Scientist: The binder covers a largely hydrophobic stretch of strands and neighbouring loops on a DUF2793 domain-containing protein from Methylobacterium.

The target sequence is MARQPRQLAGLGASDLQTAAAIKAYVGPAREVIADGQTLRVHDGTTPGGIPLATRKIPTQSRNPTSADIAQGEWTVWTNSATGTTSVWANLAGTLVDMLNKPEF

The starting design, a 76-residue minibinder, is SAYASAVIRILANVFEELADWVGPNHPLIIELRRALRDLERARRNGESKERLEELFDRVRDKFFAVGNYIVALQNQ

Predicted complex (target, then binder):
């Protein structure tokens, strides 16, 4: 028996067997459903709900600066002006592309 | 070259995050893991500068492949 107790009279997430049904479904606020490997939170009005943000690579039309990466930290970053996705680190206040070959 | 060792360590940490993101069994993640292992082993074994540079280029190319894959997913 697949009926979920979070809805007494309407469709629950367990009734959604296809991608099309999931995209058409309008669930009550704060209901979370899985759509394959994506989670969607509903607001009571949006068919298909709102996808919870998947991780995204930070993207700007420039390289990162010290405002973007704290000292001692790193991030994957896409410069959309060049189409390059690389790994940047803030090494003692200096932004360094980790995929630039070091001296061995 | 303490700096080169630090770069490799950072890239290993980045790799673990990407493997969690994409999935540890994804073919691109498997290829990147192998490239990193080869570089790490060559570094430990004291292989030549030219060999380490070649292996680093392979690591860089595999990182680019994973990054491009994630960007492509984000645009779907």
């Amino acid at each position: 028996m697949a009926r979920q107790p979070r809805q007494l009279a309407g469709l629950g997430a367990s009734d959604l067997q296809t991608a099309a049904a999931i995209k058409a479904y309008v669930g009550p606020a704060r209901e979370v459903i899985a759509d394959g490997q994506t989670l969607r939170v509903h607001d009571g009005t949006t068919p298909g709900g709102i996808p919870l943000a998947t991780r995204k690579i930070p993207t700007q039309s420039r390289n990162p600066t010290s405002a973007d990466i704290a000292q001692g930290e790193w991030t994957v970053w896409t410069n959309s002006a060049t189409g390059t996705t690389s790994v940047w680190a803030n090494l003692a206040g200096t932004l360094v592309d980790m995929l630039n070959k070091p001296e061995f | 070259s303490a700096y080169a060792s630090a770069v490799i360590r950072i890239l290993a940490n980045v790799f673990e995050e990407l493997a969690d993101w994409v999935g540890p069994n994804h073919p691109l993640i498997i290829e990147l893991r192998r490239a990193l292992r080869d570089l790490e082993r060559a570094r430990r074994n004291g292989e030549s500068k030219e060999r380490l540079e070649e292996l680093f280029d392979r690591v860089r190319d595999k990182f680019f492949a994973v990054g491009n894959y994630i960007v492509a997913l984000q645009n779907q």

How does it sit?

Colleague: Its first and third helices lie against the target's Trp74, Val87 and the loop from Met98 to Phe104. Every structure and binding effect here is computed, not measured.

Scientist: What does E53D+F63N do in the third helix?

Colleague: Predicted binding is much weaker, with no reliable pose. Binder Glu53 originally rests on target Lys101 and Phe104, and Phe63 on Val87 and Leu99. Polar asparagine probably suits that greasy patch poorly, though both mutations may contribute.

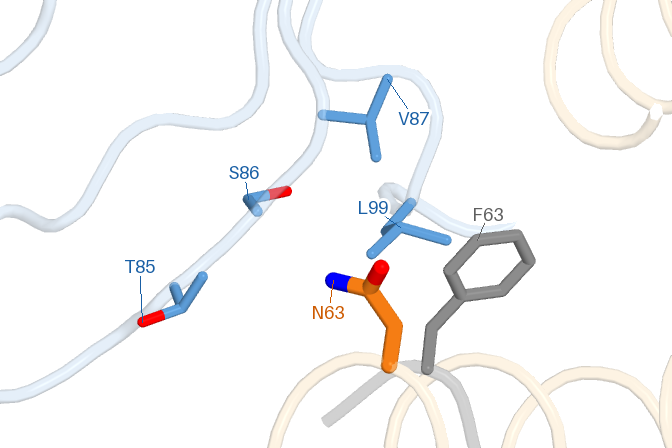
F63N near target Val87 and Leu99, with the old side chain gray, the new one orange and target residues blue. In every panel, a dashed line is a polar contact in that particular model; the text counts only contacts that most of the models share.

Scientist: And V14A+E40Q?

Colleague: Predicted binding is stronger, making this the best design so far. Binder Ala14 keeps valine's contacts with target Trp74 and Val87, while position 40, in the second helix, makes no lasting contact either way. Binder Asn13 now reaches Trp74, and Tyr3 reaches Leu91. Alanine may let the first helix settle closer, but its effect isn't isolated.

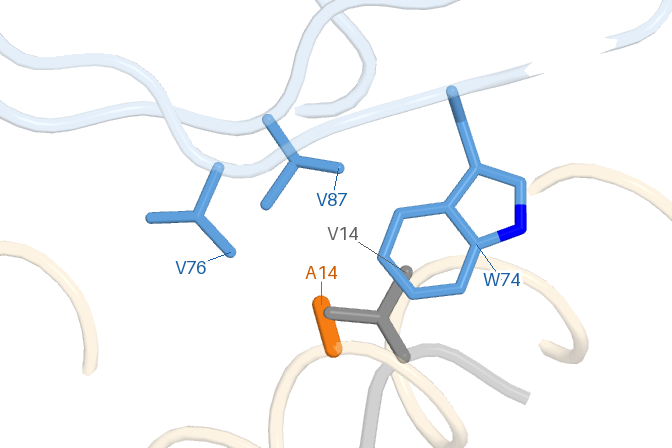
V14A beside target Trp74, Val76 and Val87.

Scientist: Building on that, what about E53Q?

Colleague: It weakens predicted binding. Glutamine touches target Lys101 and Phe104 as glutamate does, and binder Tyr3 loses Leu91. The contacts don't clearly explain the drop.

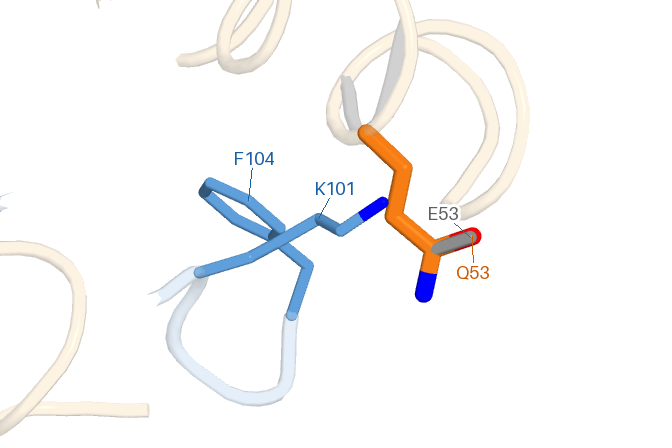
E53Q beside target Lys101 and Phe104.

Scientist: How does V7F+W21D fare in the first helix?

Colleague: Predicted binding is far weaker. Binder Phe7 adds target Val96 to its Met98 and Pro102 contacts, and Asp21 trades tryptophan's packing on Ile57 for a salt bridge with Arg55. Binder Ser1 and Tyr3 lose contacts, so the added bulk may displace the helix's start.

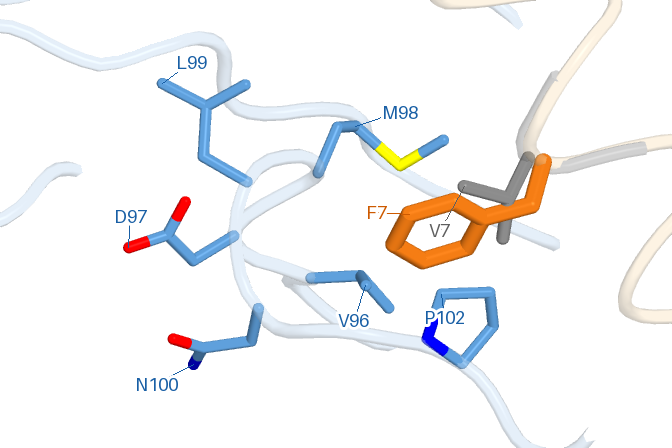
V7F near target Val96, Met98 and Pro102.

Scientist: What about A4W+L11W+D57Q?

Colleague: Predicted binding falls sharply, and no pose is dependable. Binder Ala4 normally fits against target Pro102 and Phe104, and Leu11 against Val87, Met98 and Leu99. Tryptophans probably overfill these spaces. Glutamine also removes the charge behind binder Asp57's salt bridge to Lys101.

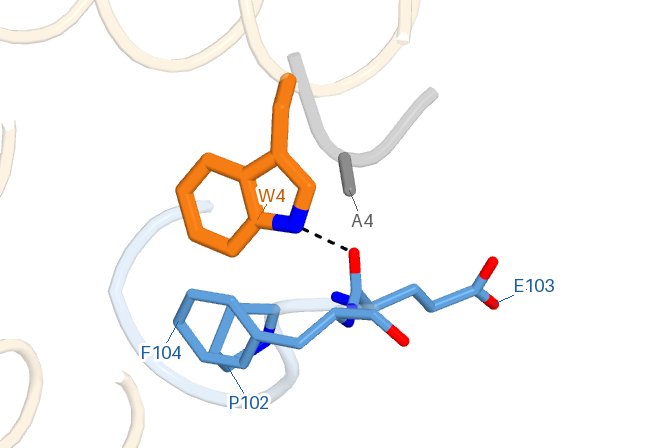
A4W near target Pro102, Glu103 and Phe104.

Scientist: And I10L+A14D+K49M?

Colleague: Much weaker predicted binding, with the placement uncertain. Binder Ile10 ordinarily touches target Trp74 and Met98, and Lys49 pairs with Glu103, which methionine cannot do. Aspartate at 14 would bury a charge against Trp74 and Val87, a plausible cost.

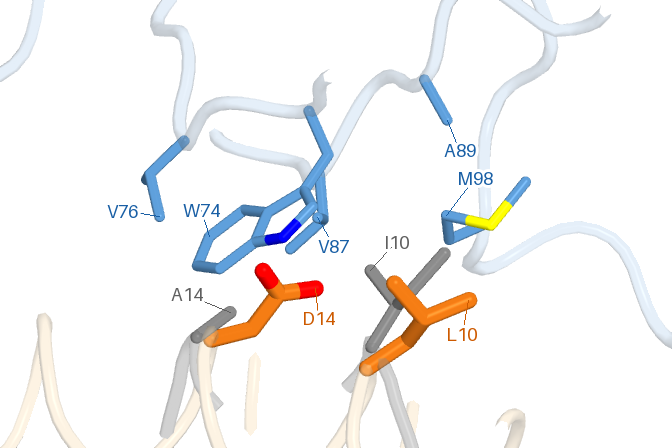
I10L+A14D near target Trp74, Val87 and Met98.

Scientist: What happens with L52Y+Q74Y in the third helix?

Colleague: Predicted binding is substantially weaker. Binder Tyr52 keeps target Phe104, adds Lys101 and hydrogen bonds to Pro102's backbone, while binder Tyr74 rests on Thr59, which glutamine only grazes. But binder Ala4 and Glu53 lose Phe104, suggesting the new bulk disturbs the loop's fit.

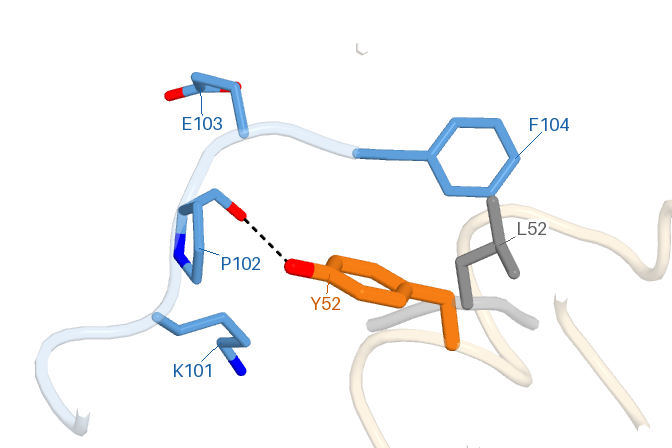
L52Y beside target Lys101, Pro102 and Phe104.

Scientist: And E17N+L52I+F63I?

Colleague: This design has weaker predicted binding. Binder Asn17 hardly reaches target Trp74, where glutamate packs. Ile52 keeps Phe104, while Ile63 holds Leu99 but loses Val87. Shorter side chains seem to cover the strands less well.

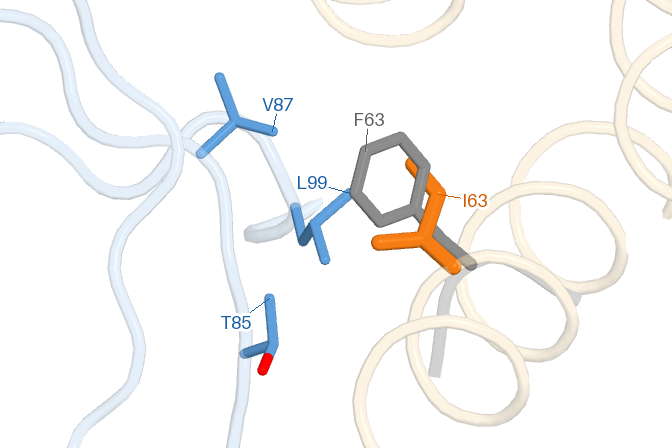
F63I near target Thr85, Val87 and Leu99.

Scientist: What does N13E+E53G+F64Y give?

Colleague: Stronger predicted binding, so it becomes the best design so far. Binder Glu13 adds a hydrogen bond to its packing on target Trp74, whose ring NH suits a carboxylate. Gly53 largely gives up Lys101 and Phe104, and Tyr64 touches Leu99 as phenylalanine does. The hydrogen bond may help, but the mutations share the credit.

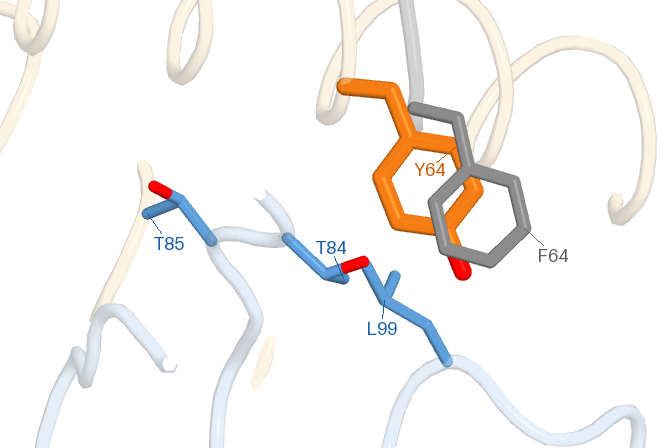
F64Y near target Thr84, Thr85 and Leu99.

Scientist: From there, how about L11F+A14P?

Colleague: Predicted binding drops steeply. Both binder positions keep their partners around target Val87, though binder Val7 loses Pro102. Proline probably distorts the first helix, and phenylalanine may crowd the interface.

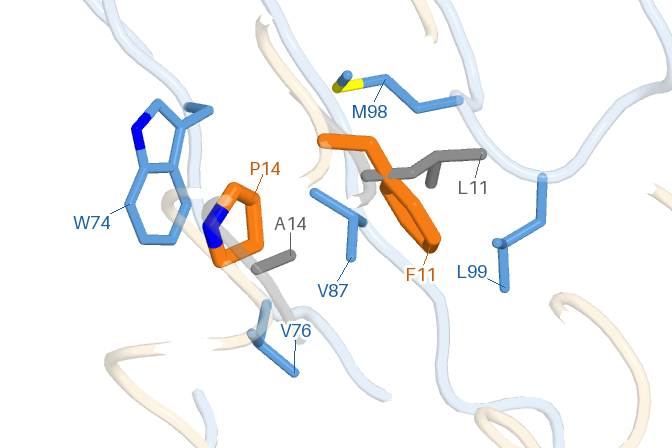
L11F+A14P against target Trp74, Val87, Met98 and Leu99.

Scientist: And L18V+D57Q?

Colleague: Predicted binding is about the same, so neither is kept. Binder Val18 touches target Val76 as leucine does, while Gln57 loses the salt bridge to Lys101. That bridge looks dispensable, although new contacts from binder Trp21 and Phe63 may compensate.

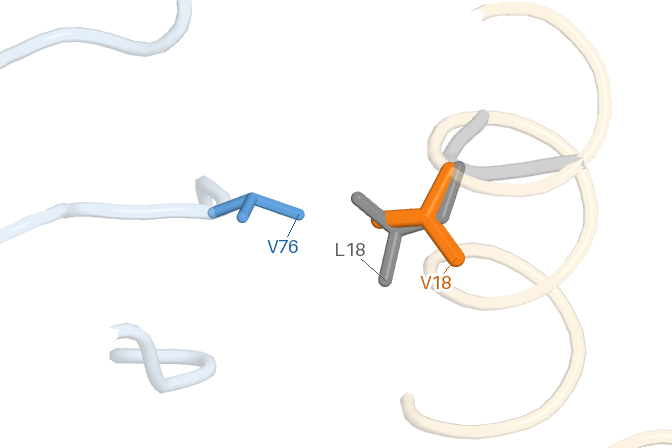
L18V beside target Val76.

Scientist: What about G67L, in the third helix?

Colleague: It strengthens predicted binding and gives the best design so far. Binder Gly67 only brushes target Thr85, whereas leucine packs against Val76, Thr85 and Ser86. Binder Val71 also gains Thr85, though Leu18 loses Val76. Leucine appears to fill an empty space, and it favors a helix more than glycine does.

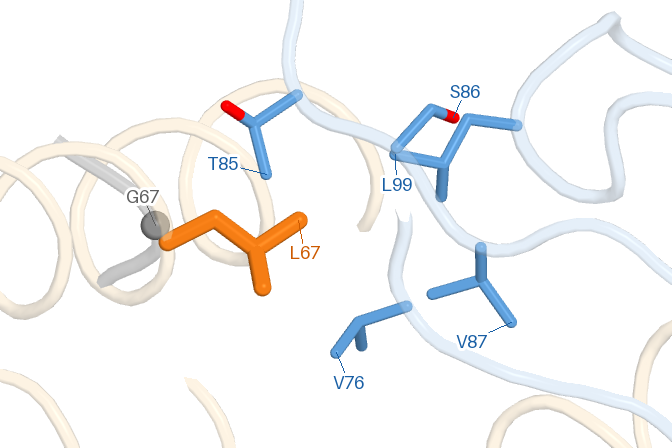
G67L against target Val76, Thr85 and Ser86.

Scientist: On that background, what does I10P+L11Y+P27T do?

Colleague: Predicted binding is far weaker, and no trustworthy pose emerges. Proline likely disrupts the helix where binder Ile10 meets target Trp74 and Met98, and tyrosine brings bulk and a hydroxyl into Leu11's hydrophobic site. Binder Pro27, in the second helix, has no stable contact to lose.

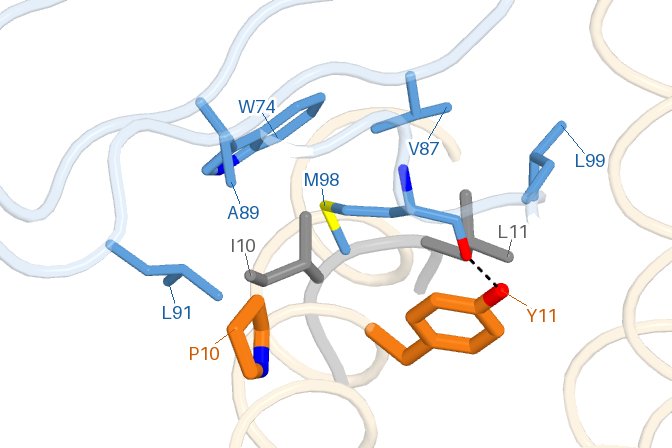
L11Y+I10P near target Trp74, Val87, Met98 and Leu99.

Scientist: And P27A alone?

Colleague: Predicted binding is essentially unchanged. Binder Ala27 gains a backbone hydrogen bond to target Gln17, but this peripheral contact brings no evident benefit, and proline stays.

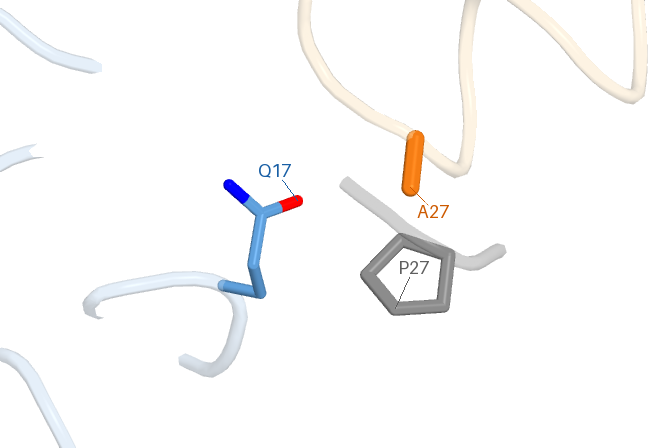
P27A near target Gln17.

Scientist: How does Y64R compare?

Colleague: It leaves predicted binding about level, and tyrosine is retained. Binder Arg64 still leans on target Leu99, presumably through its hydrocarbon stem, so a ring seems unnecessary here.

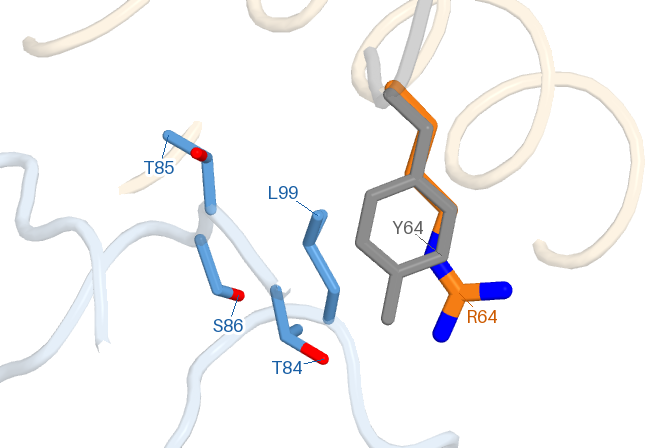
Y64R near target Thr84, Thr85 and Leu99.

Scientist: What about E13D+W21Y+F56S?

Colleague: Predicted binding is much weaker, and the binder shifts. Its Asp13 loses the hydrogen bond to target Trp74, and Tyr21 gives up most of tryptophan's packing along Arg55 to Ile57. Binder Phe56 spans Leu99 through Pro102 plus Phe104, whereas serine reaches only Glu103 and Phe104. Losing that ring plausibly unseats the loop.

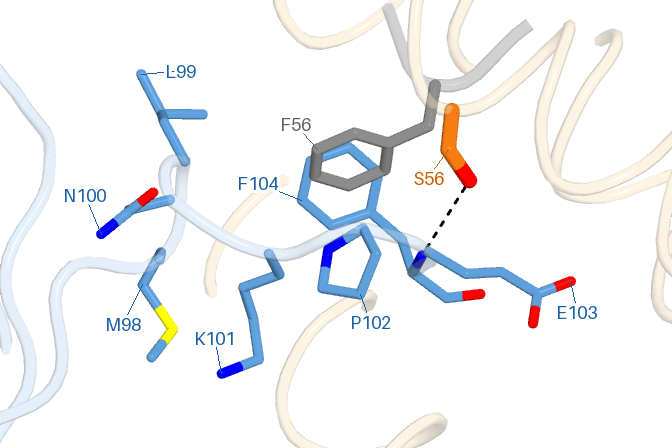
F56S beside the target loop from Met98 to Phe104.

Scientist: And A14Y+R60L?

Colleague: The pair greatly weakens predicted binding. Binder Tyr14 adds target Val76, and Leu60 packs on Leu99, which arginine only skims. However, binder Leu11 loses Val87, Glu13 its hydrogen bond to Trp74, and Glu17 its packing there. Tyrosine may prop the helix away from the strands.

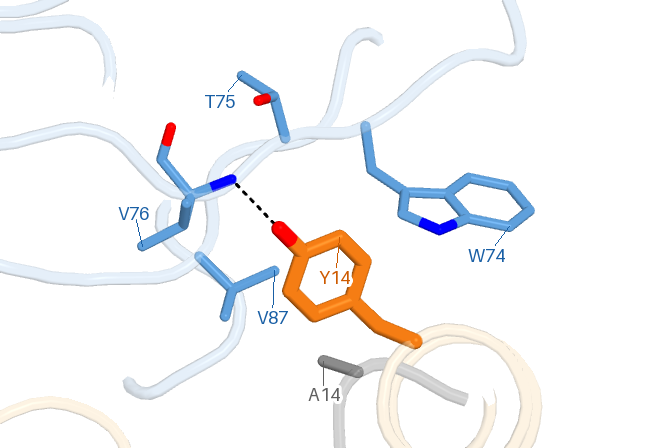
A14Y against target Trp74, Val76 and Val87.

Scientist: What does I10E+L73M do?

Colleague: Predicted binding comes out far weaker. Binder Glu10 keeps target Met98 but exchanges Trp74 for Leu91, and Met73 loses leucine's contact with Gln37. Binder Glu13 also leaves Trp74, and Leu11 leaves Val87. A charge probably sits badly on this nonpolar surface.

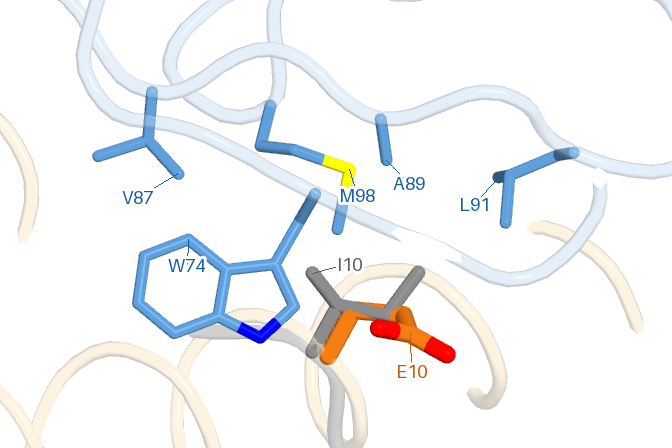
I10E near target Trp74, Leu91 and Met98.

Scientist: Which design is best overall?

Colleague: The one carrying N13E+V14A+E40Q+E53G+F64Y+G67L. Its predicted binding is much stronger than the starting design's, with a confidently modelled interface.

Its sequence is SAYASAVIRILAEAFEELADWVGPNHPLIIELRRALRDLQRARRNGESKERLGELFDRVRDKFYAVLNYIVALQNQ

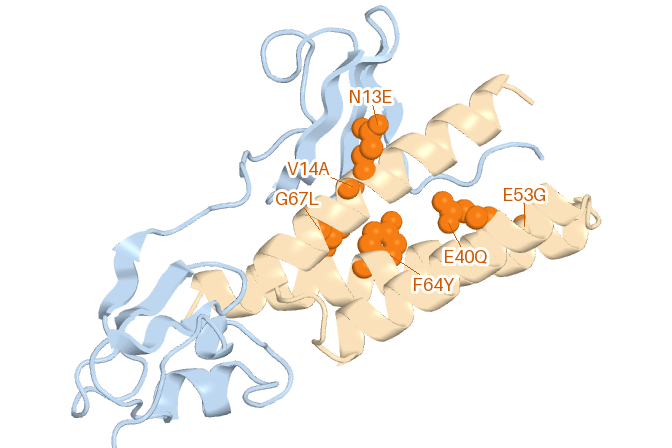
The final complex, with the target pale blue, the binder pale orange and side chains that differ from the start as orange spheres.

Scientist: So what does this target want from a binder?

Colleague: The predictions favor a snug hydrophobic face. On the binder's first helix, that means small Ala4 and Ala14, with aliphatic Val7, Ile10 and Leu11, covering target Trp74, Val87, Met98, Leu99 and Pro102. Binder Glu13 and Glu17 flank Trp74, and Trp21 covers Arg55 to Ile57.

On the third helix, they favor Leu52 and aromatic Phe56 against the loop ending in target Phe104, Phe63 over Val87 and Leu99, and leucine at 67 beside Val76 and Thr85, the clearest individual gain. Binder positions 18, 27, 57 and 64 tolerate the replacements tried.

The predictions argue against prolines within the first helix, charges at binder positions 10 and 14, large rings at 4, 7, 11 and 14, and small polar residues at 56 and 63. Those cautions come from combined mutations, so each is an inference. Extra contacts count for little when neighbouring residues lose their fit.